# Side-chain swaps in a nanobody against a Stygiolobus DUF5751 protein

The target was a DUF5751 domain-containing protein from Stygiolobus, possibly a single domain of it. The site comprised a strand, an adjoining loop and nearby helical surfaces. All structures and binding effects described here were predicted by computer rather than measured.

Target sequence: MKALLVLVAMKDENLEKTFRKVFADVRSSGSKKAFINVISEQPFHKVVDYIREPMLDNIDIGYELFLWKRDDIAKVVEENSKKEFDGVLLYCDSENRVLIEKLFSQLPNNIRANLLKDNCRNPSV

Starting nanobody: QVQLVESGGGLVQVGGSLRLSCVVSGSISSTAWLGWYRQAPGKRREMVADILNPGITIYAGSVKGRFTISRDNAKKTSYLQMNNVKPEDTGVYYCRLDDGGDYWGQGTQVTVSS

Predicted structure:
């Protein structure tokens, strides 16, 4: 069983809701492992505070979560380009869309070809 | 009632390895988070790693691939394995327990020398 790459860049107030969607999407993919990369300018303990409850509700799924600053895009690309993934999931708000699109475009073709969900587009509702 | 005692800090050469341990006295919920934070001189304390169980971990991206957090619930112990250490890893490392309460150890110094 292979892993998913998850990229998240959201305002703080939307992180809890977004992570509940992430976990639902991971479950529907059939994967039991996710490498989740969150890009934020907030102190990391505040990011964790927003996502703790969704993570507690989904303890049956294996996650490795990595917290990054916006200046770390090149490092995010470098570290994840060394791995193989069965799928990629993207989550962002409008403020962070350009950031996530830039990051994703710099990943190798074999990773980009496995885009399963792009939740960076303006939602219809 | 809950006390956290860190150990394993010290001097380590750039590129070297060090293992920190945190023993928790008292009861630990299986849903409690055990974490490691660090504070460099003149900087704010920052999260390094956090673990709920062997399958759920959180890391600062700056330590990805170099540090590993783990826990042994039978021994009430959290571990931080630090590999390929860098000068920027220098600081006081604090153990944290978050079970609805918020508990901290007194810290252990890690100094990375060239």
């Amino acid at each position: 069983m292979k892993a998913l790459l998850v990229l998240v860049a959201m305002k703080d107030e939307n992180l809890e809701k977004t992570f509940r969607k992430v976990f639902a999407d991971v479950r529907s993919s059939g994967s039991k492992k996710a490498f989740i990369n969150v890009i934020s300018e907030q102190p990391f303990h505040k990011v964790v505070d927003y996502i703790r409850e969704p993570m507690l509700d989904n303890i049956d799924i294996g996650y490795e979560l990595f917290l990054w600053k916006r200046d770390d895009i090149a490092k995010v690309v470098e570290e994840n380009s060394k791995k193989e993934f069965d799928g990629v999931l993207l989550y962002c708000d409008s403020e962070n869309r350009v950031l996530i699109e830039k990051l994703f475009s710099q990943l190798p073709n074999n990773i980009r070809a496995n885009l399963l969900k792009d939740n960076c587009r303006n939602p219809s509702v | 009632q809950v006390q956290l005692v860190e150990s394993g800090g010290g001097l380590v050469q750039v590129g070297g390895s060090l293992r920190l341990s945190c023993v928790v006295s008292g009861s630990i919920s299986s849903t409690a988070w055990l974490g490691w934070y660090r504070q460099a001189p003149g900087k704010r304390r920052e999260m390094v790693a956090d673990i709920l169980n062997p399958g759920i971990t959180i890391y600062a991206g700056s330590v990805k691939g170099r540090f590993t957090i783990s826990r042994d619930n039978a021994k009430k112990t959290s571990y931080l394995q630090m590999n390929n250490v860098k000068p920027e890893d220098t600081g006081v490392y604090y153990c944290r327990l978050d079970d609805g309460g918020d508990y901290w150890g007194q810290g252990t110094q890690v100094t990375v020398s060239s």

Numbering runs sequentially along each chain, without an antibody scheme. The binder's CDR2 loop lay along the target strand from Tyr63 to Leu67, joined to it by backbone hydrogen bonds, while binder Asp50 and Asp98 formed salt bridges with target Arg52. Every swap was made in the binder, and each mutant was built from and compared with the reference, the best design up to that point.

## Swaps to Phe52 and Tyr56

With phenylalanine in place of Leu52 and tyrosine in place of Ile56, predicted affinity fell. Phe52 still lay against target Leu56. Tyr56 kept the packing on target Ile59 and Tyr63 and added a hydrogen bond to the Ile59 backbone. Binder Glu46 gained a salt bridge with target Lys69, but binder Thr57 lost its backbone bond to target Leu65, so weaker strand pairing may have outweighed the gains.

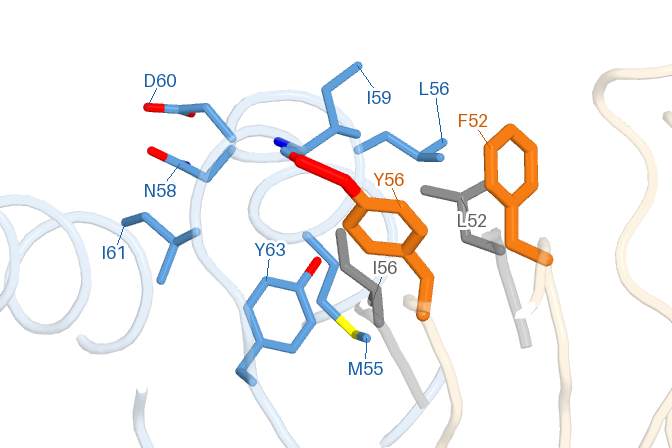
Swaps to Tyr56 and Phe52 near target Leu56, Ile59 and Tyr63, with old side chains gray, new ones orange and target residues blue. Only one of the repeated predictions is pictured each time, with dashes for its possible hydrogen bonds; the discussion ignores those that don't recur across predictions.

## Swaps to Tyr50, Ile52 and Tyr58

Tyrosine in place of Asp50, isoleucine in place of Leu52 and tyrosine in place of Ile58 gave a mutant that badly underperformed in silico. No reliable binding geometry emerged. Removing the charge that paired with target Arg52, or crowding the nonpolar patch beneath binder Ile58, could have been responsible.

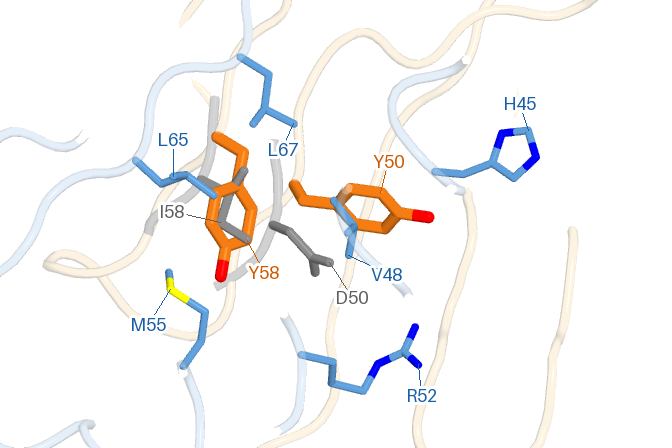
Swaps to Tyr58 and Tyr50, with target Val48, Arg52, Met55 and Leu65.

## Swaps to Asp55 and Phe56

Aspartate in place of Gly55, together with phenylalanine in place of Ile56, made predicted affinity fall sharply. The complex was too uncertain to reveal new contacts. Gly55 had bonded to the backbone of target Tyr63, and an acid there may have been repelled by nearby target Asp60.

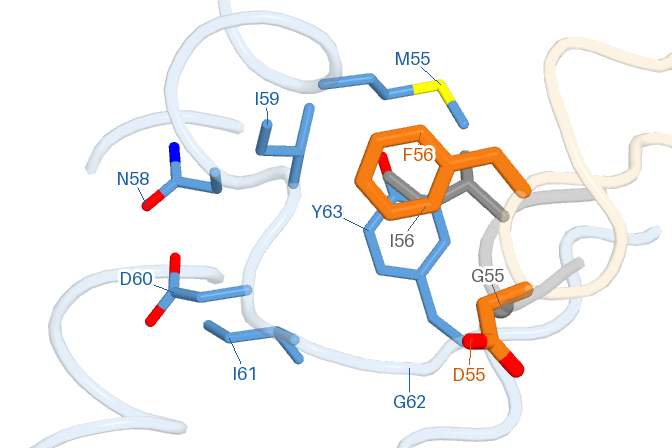
Swaps to Phe56 and Asp55, with target Ile59, Asp60 and Tyr63.

## Swap to Leu58

With only leucine in place of Ile58, the mutant underperformed in silico. Both residues touched target Val48, Met55, Leu65 and Leu67, so the contacts offered no explanation. Isoleucine branches at its beta carbon, a shape that favors strands and may have suited this segment.

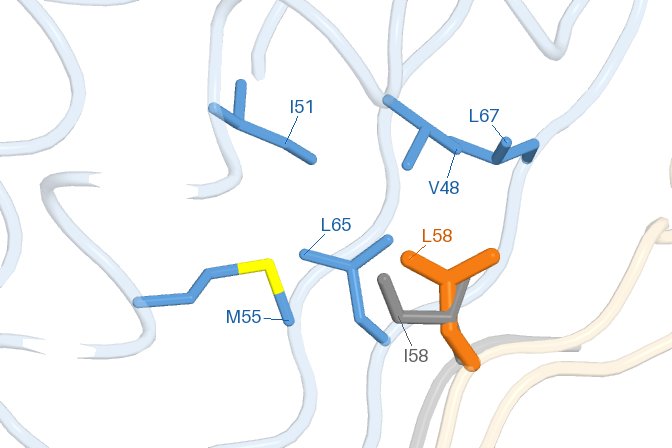
The swap to Leu58 among target Val48, Met55, Leu65 and Leu67.

## Swaps to Ser32 and Trp56

Serine in place of Ala32 and tryptophan in place of Ile56 brought a rise in predicted affinity. Neither residue at CDR1 position 32 made steady contact with the target. The large indole retained target Ile59 and Tyr63, reached Phe23, Met55, Asn58 and Gly62, and hydrogen-bonded to the backbone of Met55 and Asn58. This broader fit plausibly helped, although neither swap was tested alone. The mutant became the reference.

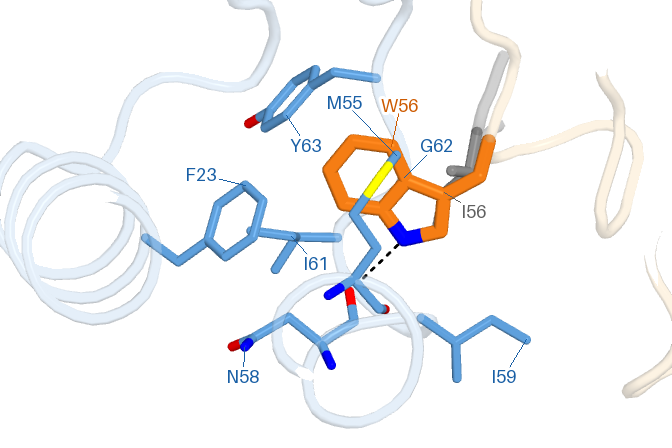
The swap to Trp56, with target Phe23, Met55, Asn58, Ile59 and Tyr63.

## Swaps to Asn31 and Arg55

When asparagine was put in place of Thr31 and arginine in place of Gly55, predicted affinity fell steeply. Position 31 lost its faint touch on target Leu56. Position 55 gave up its backbone bond to target Tyr63 and leaned on Gly62, while binder Trp56 lost both Gly62 and its bond to target Met55. The bulky neighbors seemed to compete for room.

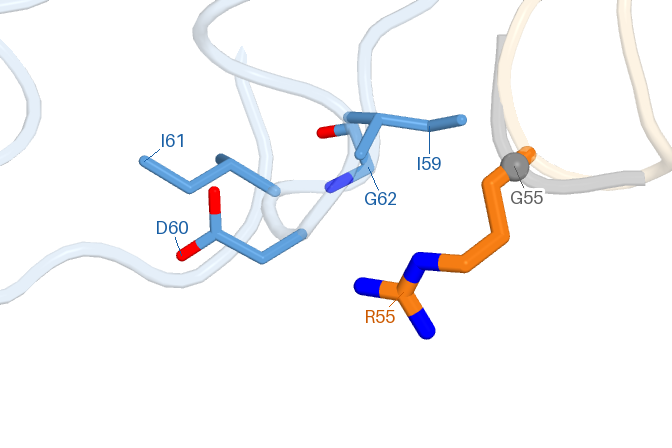
The swap to Arg55 beside target Ile59, Asp60 and Gly62.

## Swaps to Phe33, Arg55 and Ile56

A mutant with phenylalanine in place of Trp33, arginine in place of Gly55 and isoleucine in place of Trp56 outperformed the reference in silico. Phe33 kept target Met55 but no longer reached Arg52, Ile56 returned to just Ile59 and Tyr63, and binder Met47 left target Leu67. This time Arg55 preserved the backbone bond to Tyr63 and rested against target Asp60, suggesting that a smaller neighbor let it settle by the acidic residue. The swaps were carried forward together, along with Ser32.

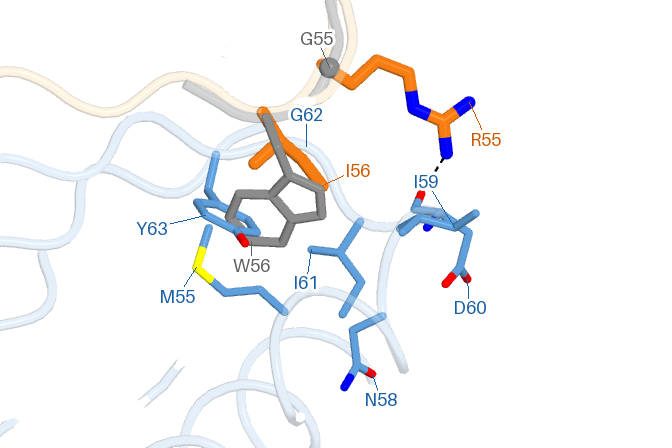
Swaps to Ile56 and Arg55, with target Ile59, Asp60 and Tyr63.

## Swaps to Val31, Phe59 and Thr98

Valine in place of Thr31, phenylalanine in place of Tyr59 and threonine in place of Asp98 led to a fall in predicted affinity. Val31 grazed target Leu56 and Ile59, Phe59 kept the tyrosine's contacts, and binder Met47 traded target Val48 for Leu67. In CDR3, Thr98 still touched target Arg52 but could not form the salt bridge, a likely cost.

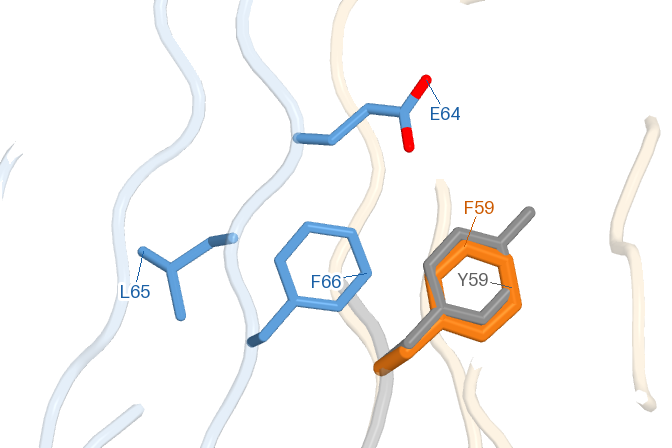
The swap to Phe59 beside target Glu64, Leu65 and Phe66.

## Swaps to Leu56, Gly57 and Glu59

With leucine in place of Ile56, glycine in place of Thr57 and glutamate in place of Tyr59, the mutant underperformed severely in silico. Its position on the target could not be modelled reliably. Flexible glycine may have loosened the pairing with target Tyr63 and Leu65, while glutamate replaced the ring against target Phe66 with a charge near Glu64.

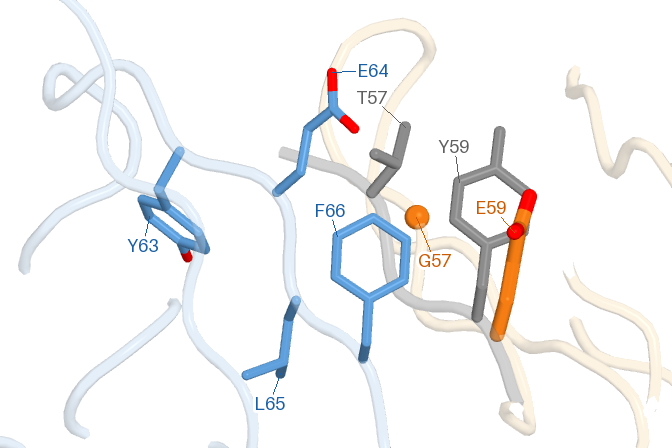
Swaps to Glu59 and Gly57 along target Tyr63, Glu64, Leu65 and Phe66.

## Swaps to Gly53 and Thr58

Glycine in place of Asn53 and threonine in place of Ile58 left predicted affinity about level, and the reference stood. Position 53 still only brushed target Ile59. Thr58 kept target Leu65 and Leu67 but lost Val48 and Met55, and binder residues 55 and 57 lost their backbone bonds to Tyr63. Binder Leu52 picked up Met55, perhaps compensating. Threonine also shares the beta branch of isoleucine, which may explain why it was tolerated where leucine was not.

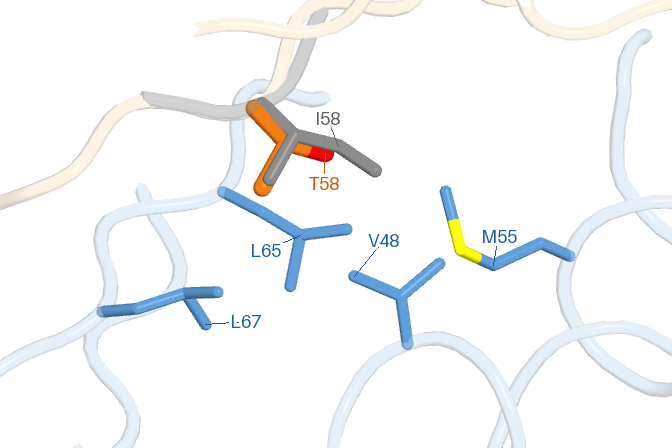
The swap to Thr58, with target Val48, Met55, Leu65 and Leu67.

## Swaps to Trp55, Val59 and Arg99

Tryptophan in place of Arg55, valine in place of Tyr59 and arginine in place of Asp99 produced a large fall in predicted affinity. Trp55 kept the backbone bond to target Tyr63 but lost Asp60. Val59 retained the tyrosine's partners, though it presumably covered less of target Phe66. Position 99 had no steady target contact in either form.

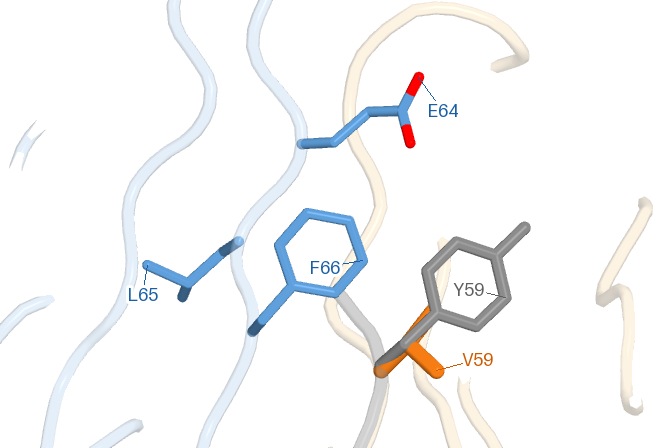
The swap to Val59 beside target Glu64, Leu65 and Phe66.

## Swap to Phe59

With phenylalanine in place of Tyr59 as the sole swap, predicted affinity held roughly steady, and the reference was kept. Backbone bonds to target Leu65 and Leu67 and packing on Phe66 all survived. The hydroxyl thus appeared dispensable, pointing to Val31 or Thr98 as the earlier liability.

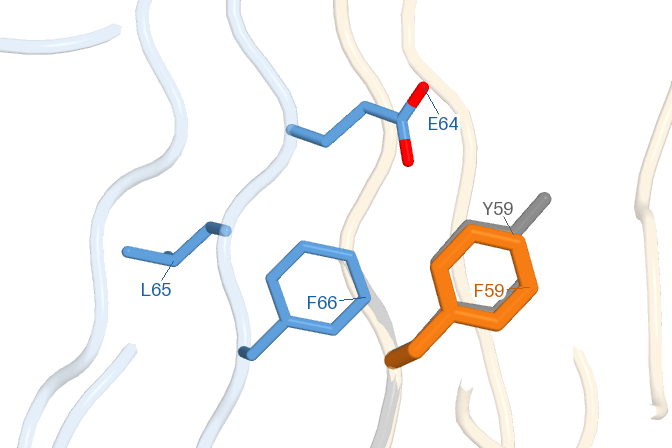
The swap to Phe59, with target Glu64, Leu65 and Phe66.

## Swap to Asn98

Asparagine in place of Asp98 underperformed in silico. The similarly sized, neutral amide reduced the salt bridge with target Arg52 to a glancing contact. Relief of repulsion from target Asp49, and renewed packing of binder Met47 on target Leu67, apparently could not repay that loss.

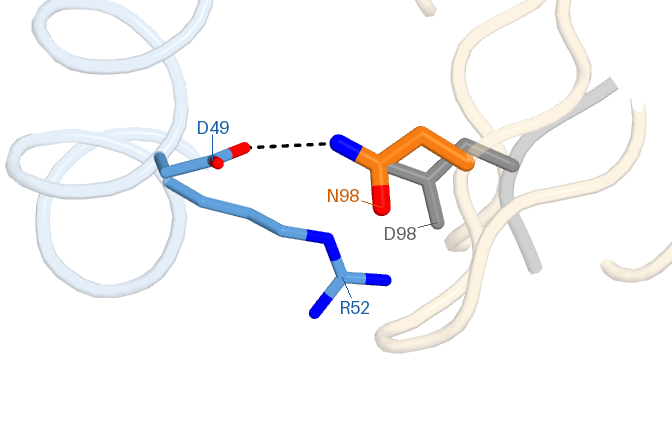
The swap to Asn98 near target Asp49 and Arg52.

## Swaps to Ile33, Phe52 and Lys100

Given isoleucine in place of Phe33, phenylalanine in place of Leu52 and lysine in place of Gly100, the mutant's predicted affinity fell a long way. Ile33 lost target Met55 and scarcely reached Arg52, and binder Met47 lost target Val48. Phe52 added Met55 to its contact with target Leu56 but perhaps substituted poorly for the ring at 33. Lys100, like the glycine, made no lasting target contact.

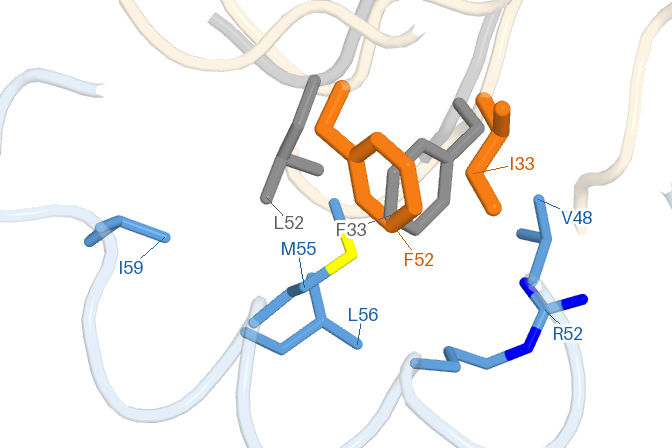
Swaps to Phe52 and Ile33, with target Arg52, Met55 and Leu56.

## Swaps to Tyr33, Arg59 and Leu96

Tyrosine in place of Phe33, arginine in place of Tyr59 and leucine in place of Arg96 together underperformed by a wide margin in silico. Tyr33 added packing on target Arg52, Arg59 added a salt bridge with target Glu64, and binder Met47 regained target Leu67. However, position 96 lost its light contact with target His45, and binder Thr57 lost its backbone bond to Tyr63. The contacts did not readily explain so large a drop.

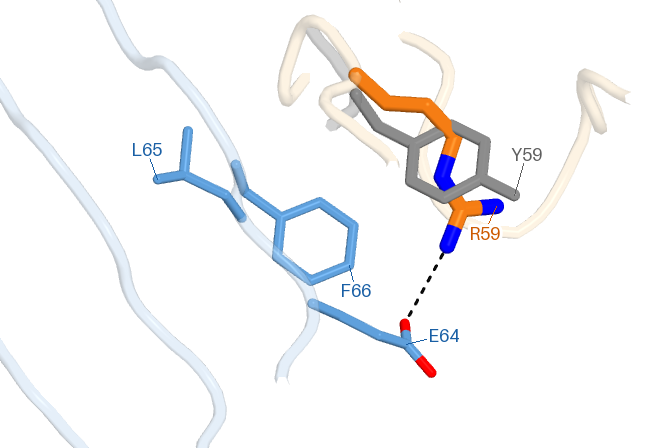
The swap to Arg59 beside target Glu64, Leu65 and Phe66.

## Swap to Asn31

With asparagine in place of Thr31 alone, predicted affinity rose, and the mutant became the reference. Threonine had skimmed target Leu56, and asparagine also skimmed Ile59, which seemed too little to explain the gain. Binder Asn53 and Arg55 hydrogen-bonded to the target Ile59 backbone in this model, so the benefit may have been indirect. The same swap had underperformed when Arg55 sat beside Trp56, suggesting that context mattered.

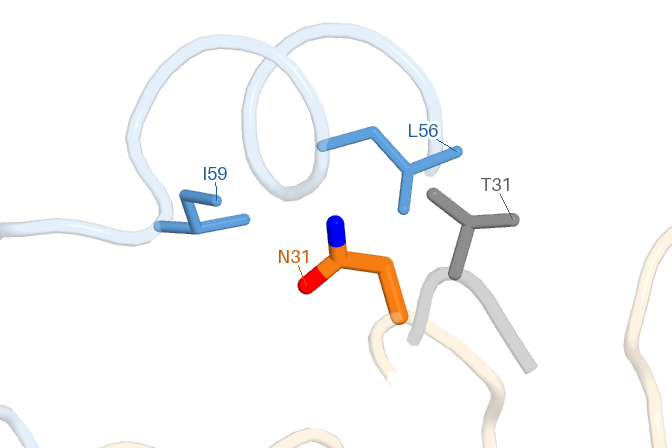
The swap to Asn31 near target Leu56 and Ile59.

## The resulting design and the target's preferences

The best design carried Asn31, Ser32, Phe33 and Arg55. It far outperformed the starting nanobody in silico, and its interface was modelled with confidence.

Final sequence: QVQLVESGGGLVQVGGSLRLSCVVSGSISSNSFLGWYRQAPGKRREMVADILNPRITIYAGSVKGRFTISRDNAKKTSYLQMNNVKPEDTGVYYCRLDDGGDYWGQGTQVTVSS

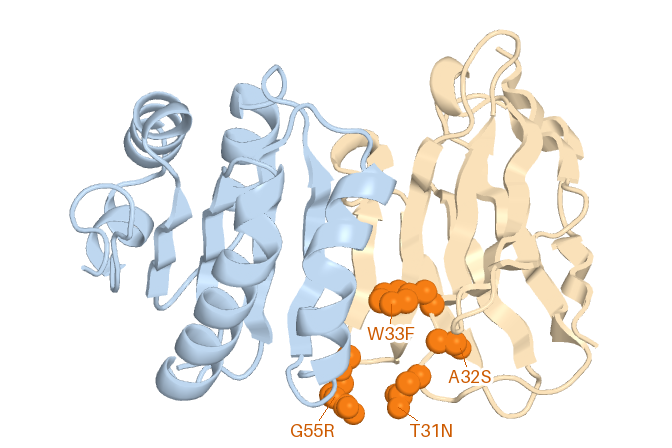
The final complex, with the target pale blue, the binder pale orange and side chains that differ from the start as orange spheres.

The predictions favored a binder whose residues 55, 57, 59 and 61 paired backbone to backbone with the target strand. Along it, they favored beta-branched Ile58 on the hydrophobic patch and an aromatic ring at 59 against target Phe66. Near the target's loop they preferred Asn31, with Arg55 beside a compact Ile56; tryptophan at 56 did well only with glycine at 55.

On the helical surface, the favored design placed Phe33 on target Met55, Leu52 on target Leu56 and a negative charge at 98 opposite target Arg52. Framework residues Tyr37, Met47, Ala60 and Lys64 supplied further contacts but were never varied.

The predictions argued most directly against leucine at 58 and a neutral residue at 98. Combined swaps also cautioned against adjacent bulky residues at 55 and 56, glycine at 57, phenylalanine at 52 and nonaromatic residues at 33 or 59. Additional contacts alone did not ensure a rise in predicted affinity.